Reshaping a minibinder against a TetR-like protein

The starting design is a 70-residue minibinder that lays its first and third helices against a mostly helical surface of a TetR-like C-terminal domain-containing protein from Actinomycetes.

Target: MRDSSIYRRWGTRENLIVEALLAYSEETLPPPDTGTLHGDLTAFAIELADYLATPLGGALARSMALISDSPEIEAARNTFWANRFSKIRPLITRAVDRGELPAGTDARQALELLIAPLHFRALLTRTPTTPADAHRLATLVTRALQTQDR

Starting binder: EPFSDEEIRQAFRRLISFLKEVEDGTLTDPEEIEEREQDFYEKFAEIREKNPGMADLADRFEFILDEVMN

A model of the two together, with the target as the first chain:
Amino acid sequence: MRDSSIYRRWGTRENLIVEALLAYSEETLPPPDTGTLHGDLTAFAIELADYLATPLGGALARSMALISDSPEIEAARNTFWANRFSKIRPLITRAVDRGELPAGTDARQALELLIAPLHFRALLTRTPTTPADAHRLATLVTRALQTQDR
Amino acid sequence: EPFSDEEIRQAFRRLISFLKEVEDGTLTDPEEIEEREQDFYEKFAEIREKNPGMADLADRFEFILDEVMN
């Protein structure tokens, strides 16, 4: 009780990565609020594609994709995504509240349908995603979410 | 003697800020860019030396710098 609670410096490695990356991501990629699911997904997909195409955005994404034997770095990755998905969840929950999506829609799964293809192109094939490609992706995801069963 | 958590946090924040300035054209002087880039490499080496348990983190900072600048 006496020592660890007073002098604890635990978790600084995870905190250092997560705090900076979250701050940058929130500043650069805030969740849009256009009033519709399709508008929000389109705006976010375009902004995310642009972000991943920048030297810094791409480098940060590649850094987060690196596998590490360090449990602290792996925990930081998990914490980053948990917090990031929490911040962008309103894209989905607002659509549910507006009646555009079923109440049982899995917000994380829905967002992964949008962001995974963009990361695949940025990280694996290193192929630019045009605004038109991002728009088409958002349209497909919107339709898929609106026709899925609960 | 080791860097505090806050000093390491600020080193990363300064790295990100520097890279944003280069990317958005706020910082364009090639001599200043090179000097600050070298200052960051020296800082990461210093972190590895003074805080050996933070070597993985310093390597991650260096990876980000290398990926942007090279």
């Amino acid at each position: 009780m006496r020592d660890s609670s007073i002098y604890r410096r635990w978790g600084t490695r995870e905190n250092l990565i997560v705090e900076a990356l979250l701050a940058y991501s929130e500043e650069t990629l805030p969740p849009p609020d256009t009033g519709t699911l399709h508008g929000d997904l389109t705006a976010f997909a375009i902004e995310l594609a642009d972000y991943l195409a920048t030297p810094l955005g791409g480098a940060l994404a590649r850094s987060m994709a690196l596998i590490s034997d360090s449990p602290e770095i792996e925990a930081a990755r998990n914490t980053f995504w948990a917090n990031r998905f929490s911040k962008i969840r309103p894209l989905i929950t607002r659509a549910v509240d507006r009646g555009e999506l079923p109440a049982g829609t899995d917000a994380r799964q829905a967002l992964e349908l949008l962001i995974a293809p963009l990361h695949f192109r940025a990280l694996l094939t290193r192929t630019p995603t045009t605004p038109a490609d991002a728009h088409r992706l958002a349209t497909l995801v919107t339709r898929a979410l609106q026709t899925q069963d609960r | 003697e080791p860097f505090s958590d806050e000093e390491i946090r600020q080193a990363f924040r300064r790295l990100i800020s520097f890279l944003k300035e280069v990317e958005d054209g706020t910082l364009t002087d090639p001599e200043e860019i090179e000097e600050r880039e070298q200052d960051f490499y020296e800082k990461f080496a210093e972190i590895r030396e003074k805080n050996p348990g933070m070597a993985d983190l310093a390597d991650r900072f260096e990876f980000i710098l290398d990926e942007v600048m090279n």

The binder's first helix runs past target Leu16, Ala20 and Tyr24 to Leu56. Its third helix covers target Ala59 to Leu66 and reaches Ile73. Salt bridges join binder Arg9, Lys20 and Glu67 to target Glu19, Glu27 and Arg62, respectively.

All structures and outcomes here are computed, and none is confirmed by experiment. Each variant makes swaps in the baseline, the best binder so far, and those swaps carry forward only if it becomes the new baseline.

Problem: Binder Leu19 touches target Leu56, while binder Arg60 contacts target Ser63 and Leu66, near Arg77. Classify predicted binding after Leu19→Lys/Arg60→Glu as increased, decreased or unchanged.

Solution: Greatly decreased, with no reliable placement of the binder. A charge beside a hydrophobic leucine may be costly, but either swap could be responsible.

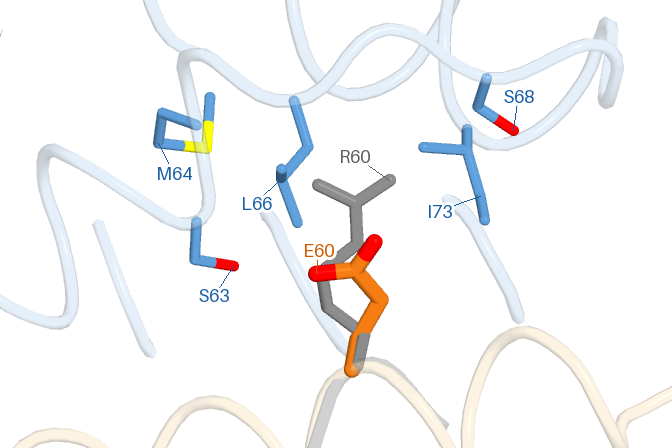
Arg60→Glu, overlaid on the earlier pose, with the old side chain gray, the new orange, and target Ser63, Leu66 and Ile73 blue. The close-ups each come from a single predicted structure, whose polar contacts are dashed; the discussion ignores those that don't recur across predictions.

Problem: Binder Arg9 and Glu67 pair with target Glu19 and Arg62. Should Arg9→Lys/Glu67→His be avoided?

Solution: Yes, predicted binding drops sharply. Lys9 keeps its salt bridge, but His67 only grazes target Ala59 and Arg62, making that lost charge pair the likelier cause.

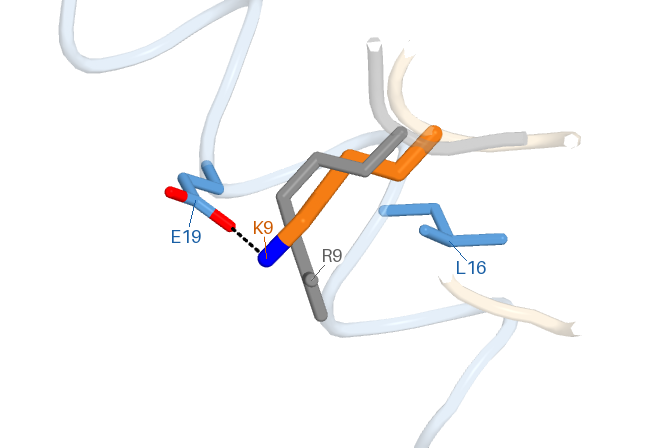
Arg9→Lys beside target Leu16 and Glu19.

Problem: Binder Glu23 and Arg60 hydrogen-bond to the backbones of target Leu56 and Ser63. Indicate whether Glu23→Gln/Arg60→Gln raises, lowers or preserves predicted binding.

Solution: Raises it, giving a new baseline. Gln23 keeps its bond and rests against target Thr54, Pro55 and Leu56. Gln60 bonds to target Ser63 and touches Ile73, while binder Phe61 gains target Ala20 and Leu21. Closer packing and relief of repulsion from target Arg77 may both help.

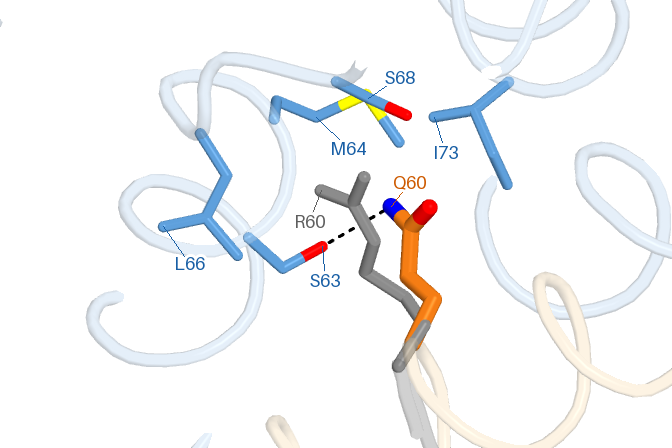
Arg60→Gln near target Ser63, Leu66 and Ile73.

Problem: Binder Met54 touches target Arg13 and Leu16, and binder Phe61 covers target Ile17, Ala20 and Leu21. Should I prioritize Met54→Gln/Phe61→Met when choosing binders to make?

Solution: No particular reason; predicted binding is about the same, so the baseline stays. Gln54 keeps target Arg13, and Met61 merely brushes target Ile17. Binder Phe12 picks up target Ile17 and Ala20, perhaps compensating.

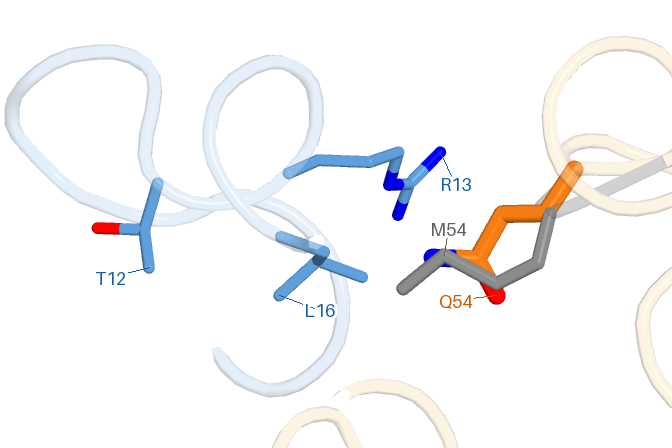
Met54→Gln beside target Thr12, Arg13 and Leu16.

Problem: Besides forming salt bridges, binder Arg9 and Glu67 lean on target Leu16 and Ala59. Classify predicted binding after Arg9→Thr/Glu67→Leu as increased, decreased or unchanged.

Solution: Greatly decreased. Both new residues still touch the target, but both bridges vanish, as does one from binder Arg13 to target Glu19. Packing apparently cannot replace these charge pairs.

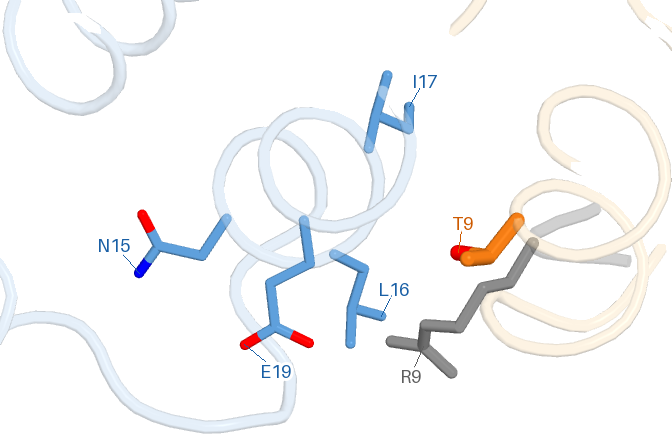
Arg9→Thr near target Leu16 and Glu19.

Problem: Binder Leu57 touches target Ile17, while binder Ala58 has no steady target partner. Should Leu57→Phe/Ala58→Val be avoided?

Solution: No, it boosts predicted binding and becomes the baseline. Phe57 spans target Arg13, Ile17, Glu72 and Ile73, while Val58 stays off the interface. The larger ring plausibly fills space between target helices, though an indirect contribution from valine remains possible.

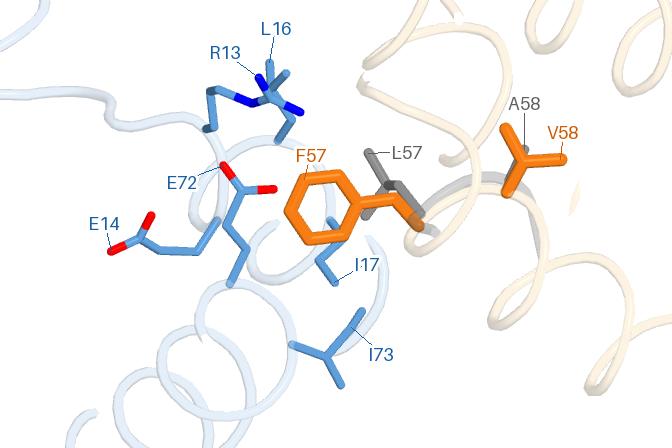
Leu57→Phe/Ala58→Val with target Arg13, Ile17, Glu72 and Ile73.

Problem: Binder Phe12 and Arg13 now touch target Ile17 and Ala20, respectively. Indicate whether Phe12→Tyr/Arg13→Phe raises, lowers or preserves predicted binding.

Solution: Lowers it. Tyr12 meets target Ala20 and Leu21, and binder Phe13 meets target Ala20 and Ala23. Binder Phe61 loses target Ala20, suggesting that the rings compete for one patch.

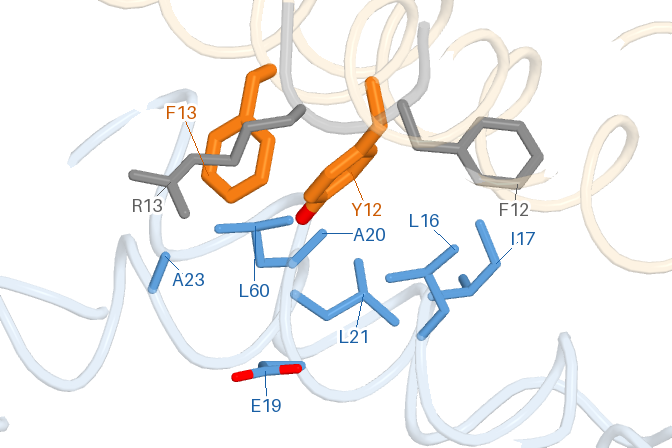
Phe12→Tyr/Arg13→Phe with target Ile17, Ala20, Leu21 and Ala23.

Problem: Binder Ile64 sits against target Leu60 and Ser63, and binder Val68 against target Pro55 and Leu56. Should I prioritize Ile64→Val/Val68→Leu?

Solution: No, deprioritize it; predicted binding falls steeply. Val64 trades target Ser63 for Ala59, while Leu68 keeps the same partners. Both remain hydrophobic, so precise shape probably matters here.

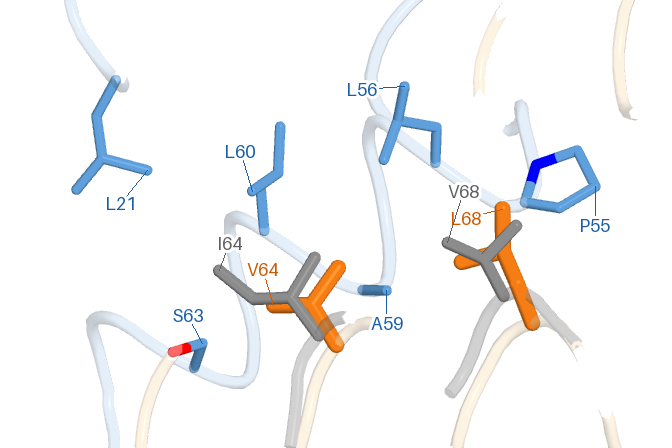
Ile64→Val/Val68→Leu with target Pro55, Leu56, Leu60 and Ser63.

Problem: Binder Asp56 hydrogen-bonds to target Ser70, and binder Glu67 pairs with target Arg62. Classify predicted binding after Asp56→Glu/Glu67→Asp as increased, decreased or unchanged.

Solution: Essentially unchanged, and the baseline stays. Both interactions survive, although Glu56 approaches the like charge of target Glu72. Keeping the acidic groups seems to matter more than side-chain length.

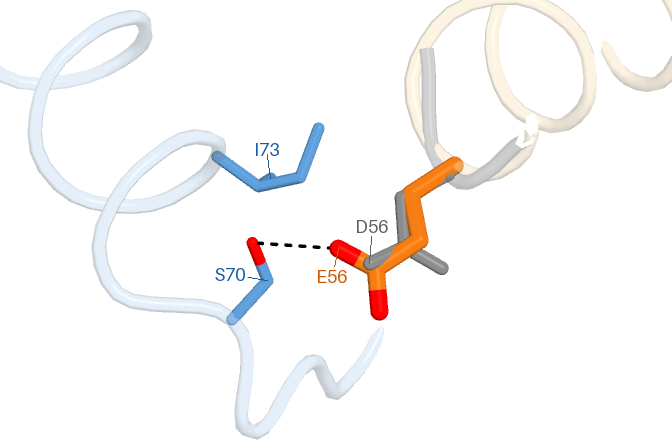
Asp56→Glu beside target Ser70 and Ile73.

Problem: Binder Leu19 and Ile64 rest on target Leu56 and Leu60, respectively. Should Leu19→Tyr/Ile64→Arg be avoided?

Solution: Yes, predicted binding drops heavily. Tyr19 retains its partner, but Arg64 finds no lasting contact, and binder Asp56 loses target Ser70 and Ile73. A long, charged side chain probably suits this hydrophobic spot poorly, though tyrosine may share the cost.

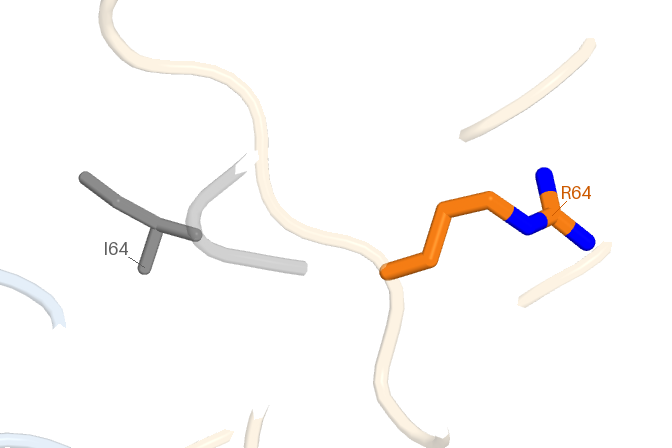
Ile64→Arg, with the old binder overlaid on the new pose and no target residue near enough to draw.

Problem: Binder Leu19 touches target Leu56, and binder Phe61 covers target Ile17, Ala20 and Leu21. Indicate whether Leu19→Phe/Phe61→Ser raises, lowers or preserves predicted binding.

Solution: Lowers it greatly. Phe19 still reaches target Leu56, but Ser61 hardly meets target Ile17. Small, polar serine probably leaves the hydrophobic patch poorly covered.

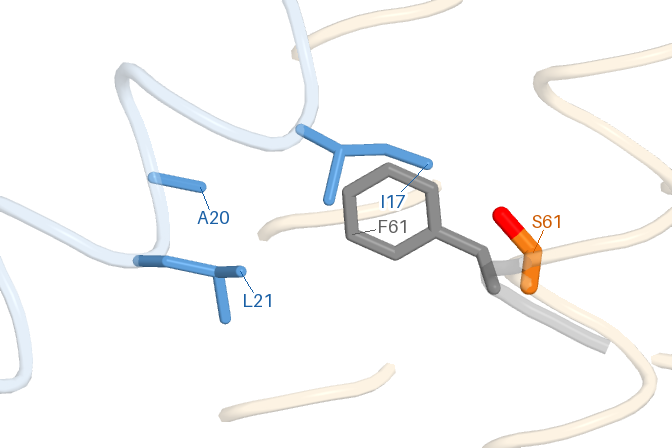
Phe61→Ser with target Ile17, Ala20 and Leu21.

Problem: Starting from those same contacts of binder Leu19 and Phe61, should I prioritize Leu19→Val/Phe61→Ile?

Solution: No; predicted binding falls sharply. Val19 keeps target Leu56, while Ile61 has no steady partner. Since methionine was tolerated at 61 earlier, isoleucine's short, branched shape may be at fault, or the smaller residue at 19.

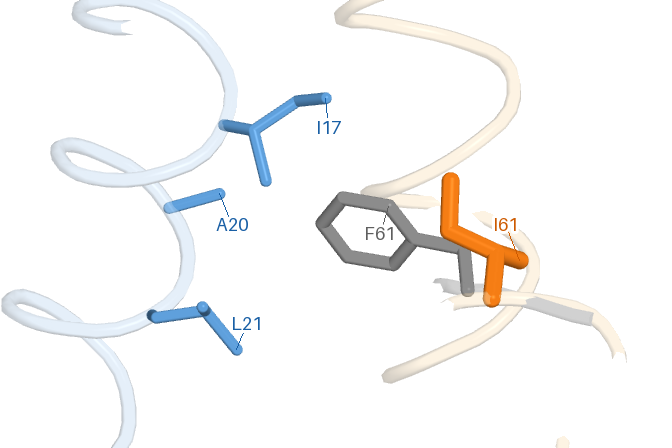
Phe61→Ile with target Ile17, Ala20 and Leu21.

Problem: Binder Ile16 touches target Ala20 and Leu56, and binder Gln23 hydrogen-bonds to target Tyr24 and the Leu56 backbone. Classify predicted binding after Ile16→Lys/Gln23→Glu as increased, decreased or unchanged.

Solution: Greatly decreased. Lys16 shifts to target Ala23 and Tyr24, binder Glu23 lacks the bond to that tyrosine, and binder Leu19 leaves target Leu56. The lysine's new hydrogen bonds apparently cannot repay the disrupted packing.

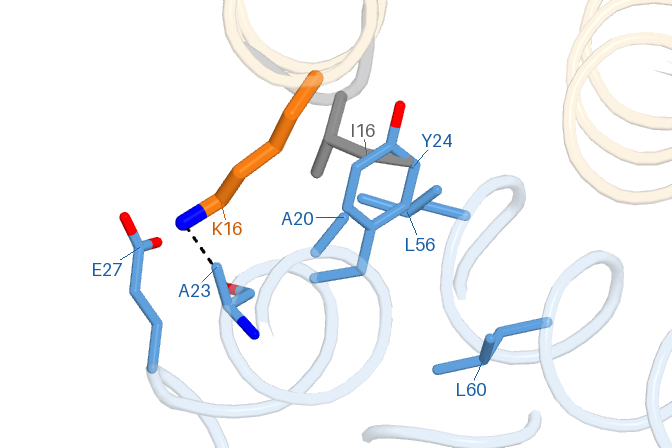
Ile16→Lys among target Ala20, Ala23, Tyr24 and Leu56.

Problem: Binder Arg9 pairs with target Glu19, and binder Gln23 links target Tyr24 and Leu56. Should Arg9→Lys/Gln23→Ile be avoided?

Solution: Yes, predicted binding drops steeply. Lys9 stays in contact but forms no salt bridge this time. Ile23 touches target Pro55 and Leu56 without hydrogen bonds. Either polar loss could explain the result.

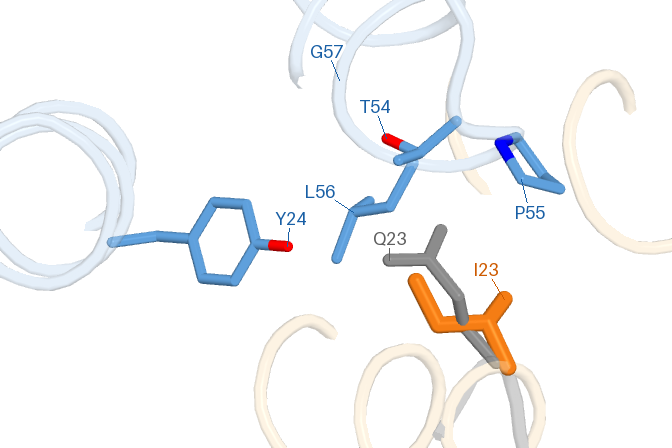
Gln23→Ile near target Tyr24, Pro55 and Leu56.

Problem: Binder Gln60 now only skims target Ser63 and nearby residues, while binder Phe61 covers target Ile17, Ala20 and Leu21. Indicate whether Gln60→His/Phe61→Val raises, lowers or preserves predicted binding.

Solution: Lowers it greatly. His60 hydrogen-bonds to target Ser63, but binder Val61 disengages, and binder Phe57 loses target Arg13, Glu72 and Ile73. The lost aromatic packing likely outweighs the added bond.

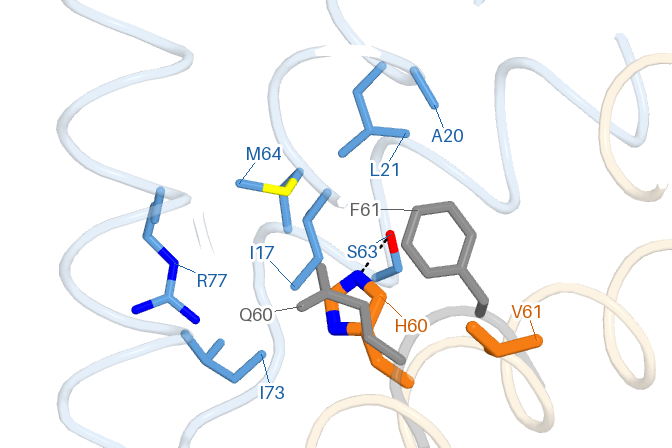
Gln60→His/Phe61→Val with target Ile17, Leu21, Ser63 and Ile73.

Problem: Binder Phe12 touches target Ile17, and binder Val68 touches target Pro55 and Leu56. Should I prioritize Phe12→Tyr/Val68→Asn?

Solution: No, deprioritize it; predicted binding falls a long way. Tyr12 spreads onto target Ala20 and Leu21, which binder Phe61 loses, again suggesting competition. Asn68 exchanges packing against target Leu56 for a backbone hydrogen bond, possibly a poor trade.

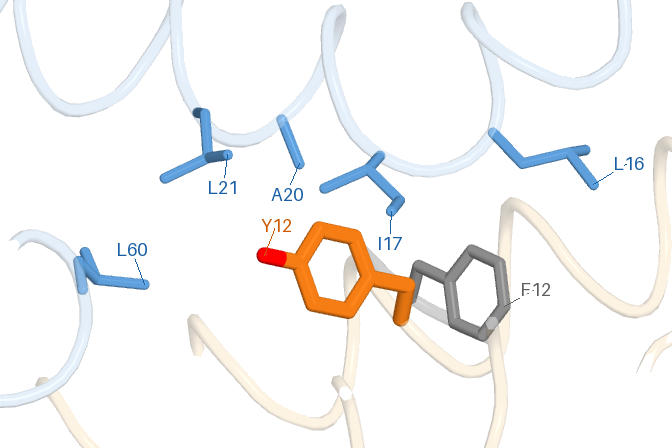
Phe12→Tyr beside target Ile17, Ala20 and Leu21.

Problem: Binder Leu19 meets target Leu56, and binder Phe61 meets the patch around target Ala20. Classify predicted binding after Leu19→Arg/Phe61→Val as increased, decreased or unchanged.

Solution: Greatly decreased. No trustworthy pose emerges, so contacts cannot explain the result. Hydrophobic packing may suffer on both helices at once.

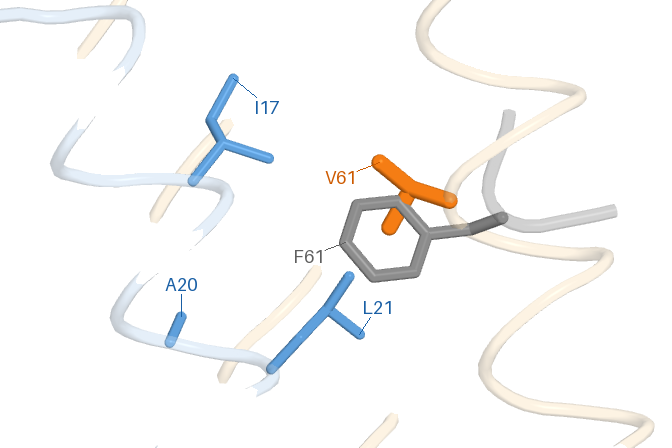
Phe61→Val with target Ile17, Ala20 and Leu21.

Problem: Binder Leu19 touches target Leu56, and binder Phe63 lies across target Arg62, Ser63 and Leu66. Should Leu19→Met/Phe63→Ile be avoided?

Solution: Yes, predicted binding drops. Met19 keeps its partner, but Ile63 makes no steady contact, probably because it lacks the ring's reach.

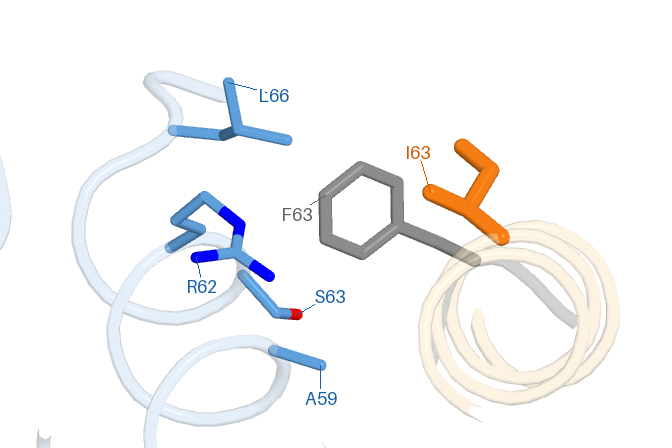
Phe63→Ile with target Arg62, Ser63 and Leu66.

The best design overall carries Glu23→Gln/Leu57→Phe/Ala58→Val/Arg60→Gln. Its interface is modelled with confidence, and its predicted binding is far better than that of the starting design.

Final binder: EPFSDEEIRQAFRRLISFLKEVQDGTLTDPEEIEEREQDFYEKFAEIREKNPGMADFVDQFEFILDEVMN

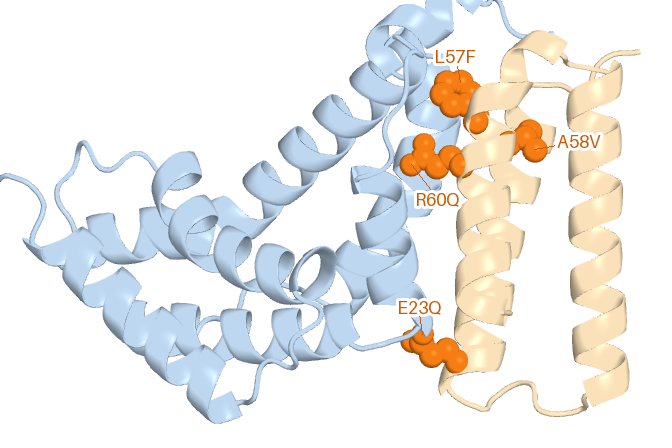
The final complex, with the target pale blue, the binder pale orange and the changed side chains as orange spheres.

Against this target, the predictions favor a closely fitted hydrophobic center, although paired swaps leave each position's share uncertain. On the binder's third helix, that means phenylalanine at 57 between target Ile17 and Ile73, at 61 over target Ala20 and Leu21, and at 63 beside target Leu66. Methionine may also serve at 61. Binder Phe12 suits target Ile17, and binder Ile16, Leu19, Ile64 and Val68 suit the surface around target Leu56 and Leu60.

Around that center, the predictions favor matched polar partners: binder Arg9 for target Glu19, an acid at 67 for target Arg62, and an acid at 56 for target Ser70. Neutral glutamine is favored at 23, where it bonds to target Tyr24 and the Leu56 backbone, and at 60, near positive target Arg77. Binder Lys20 keeps its bridge to target Glu27 but was never varied.

The predictions disfavor variants that break the salt bridges at binder positions 9 and 67, put charge at 16, 19 or 64, place small or branched residues at 61 or 63, introduce tyrosine at 12, or resize 64 and 68 together.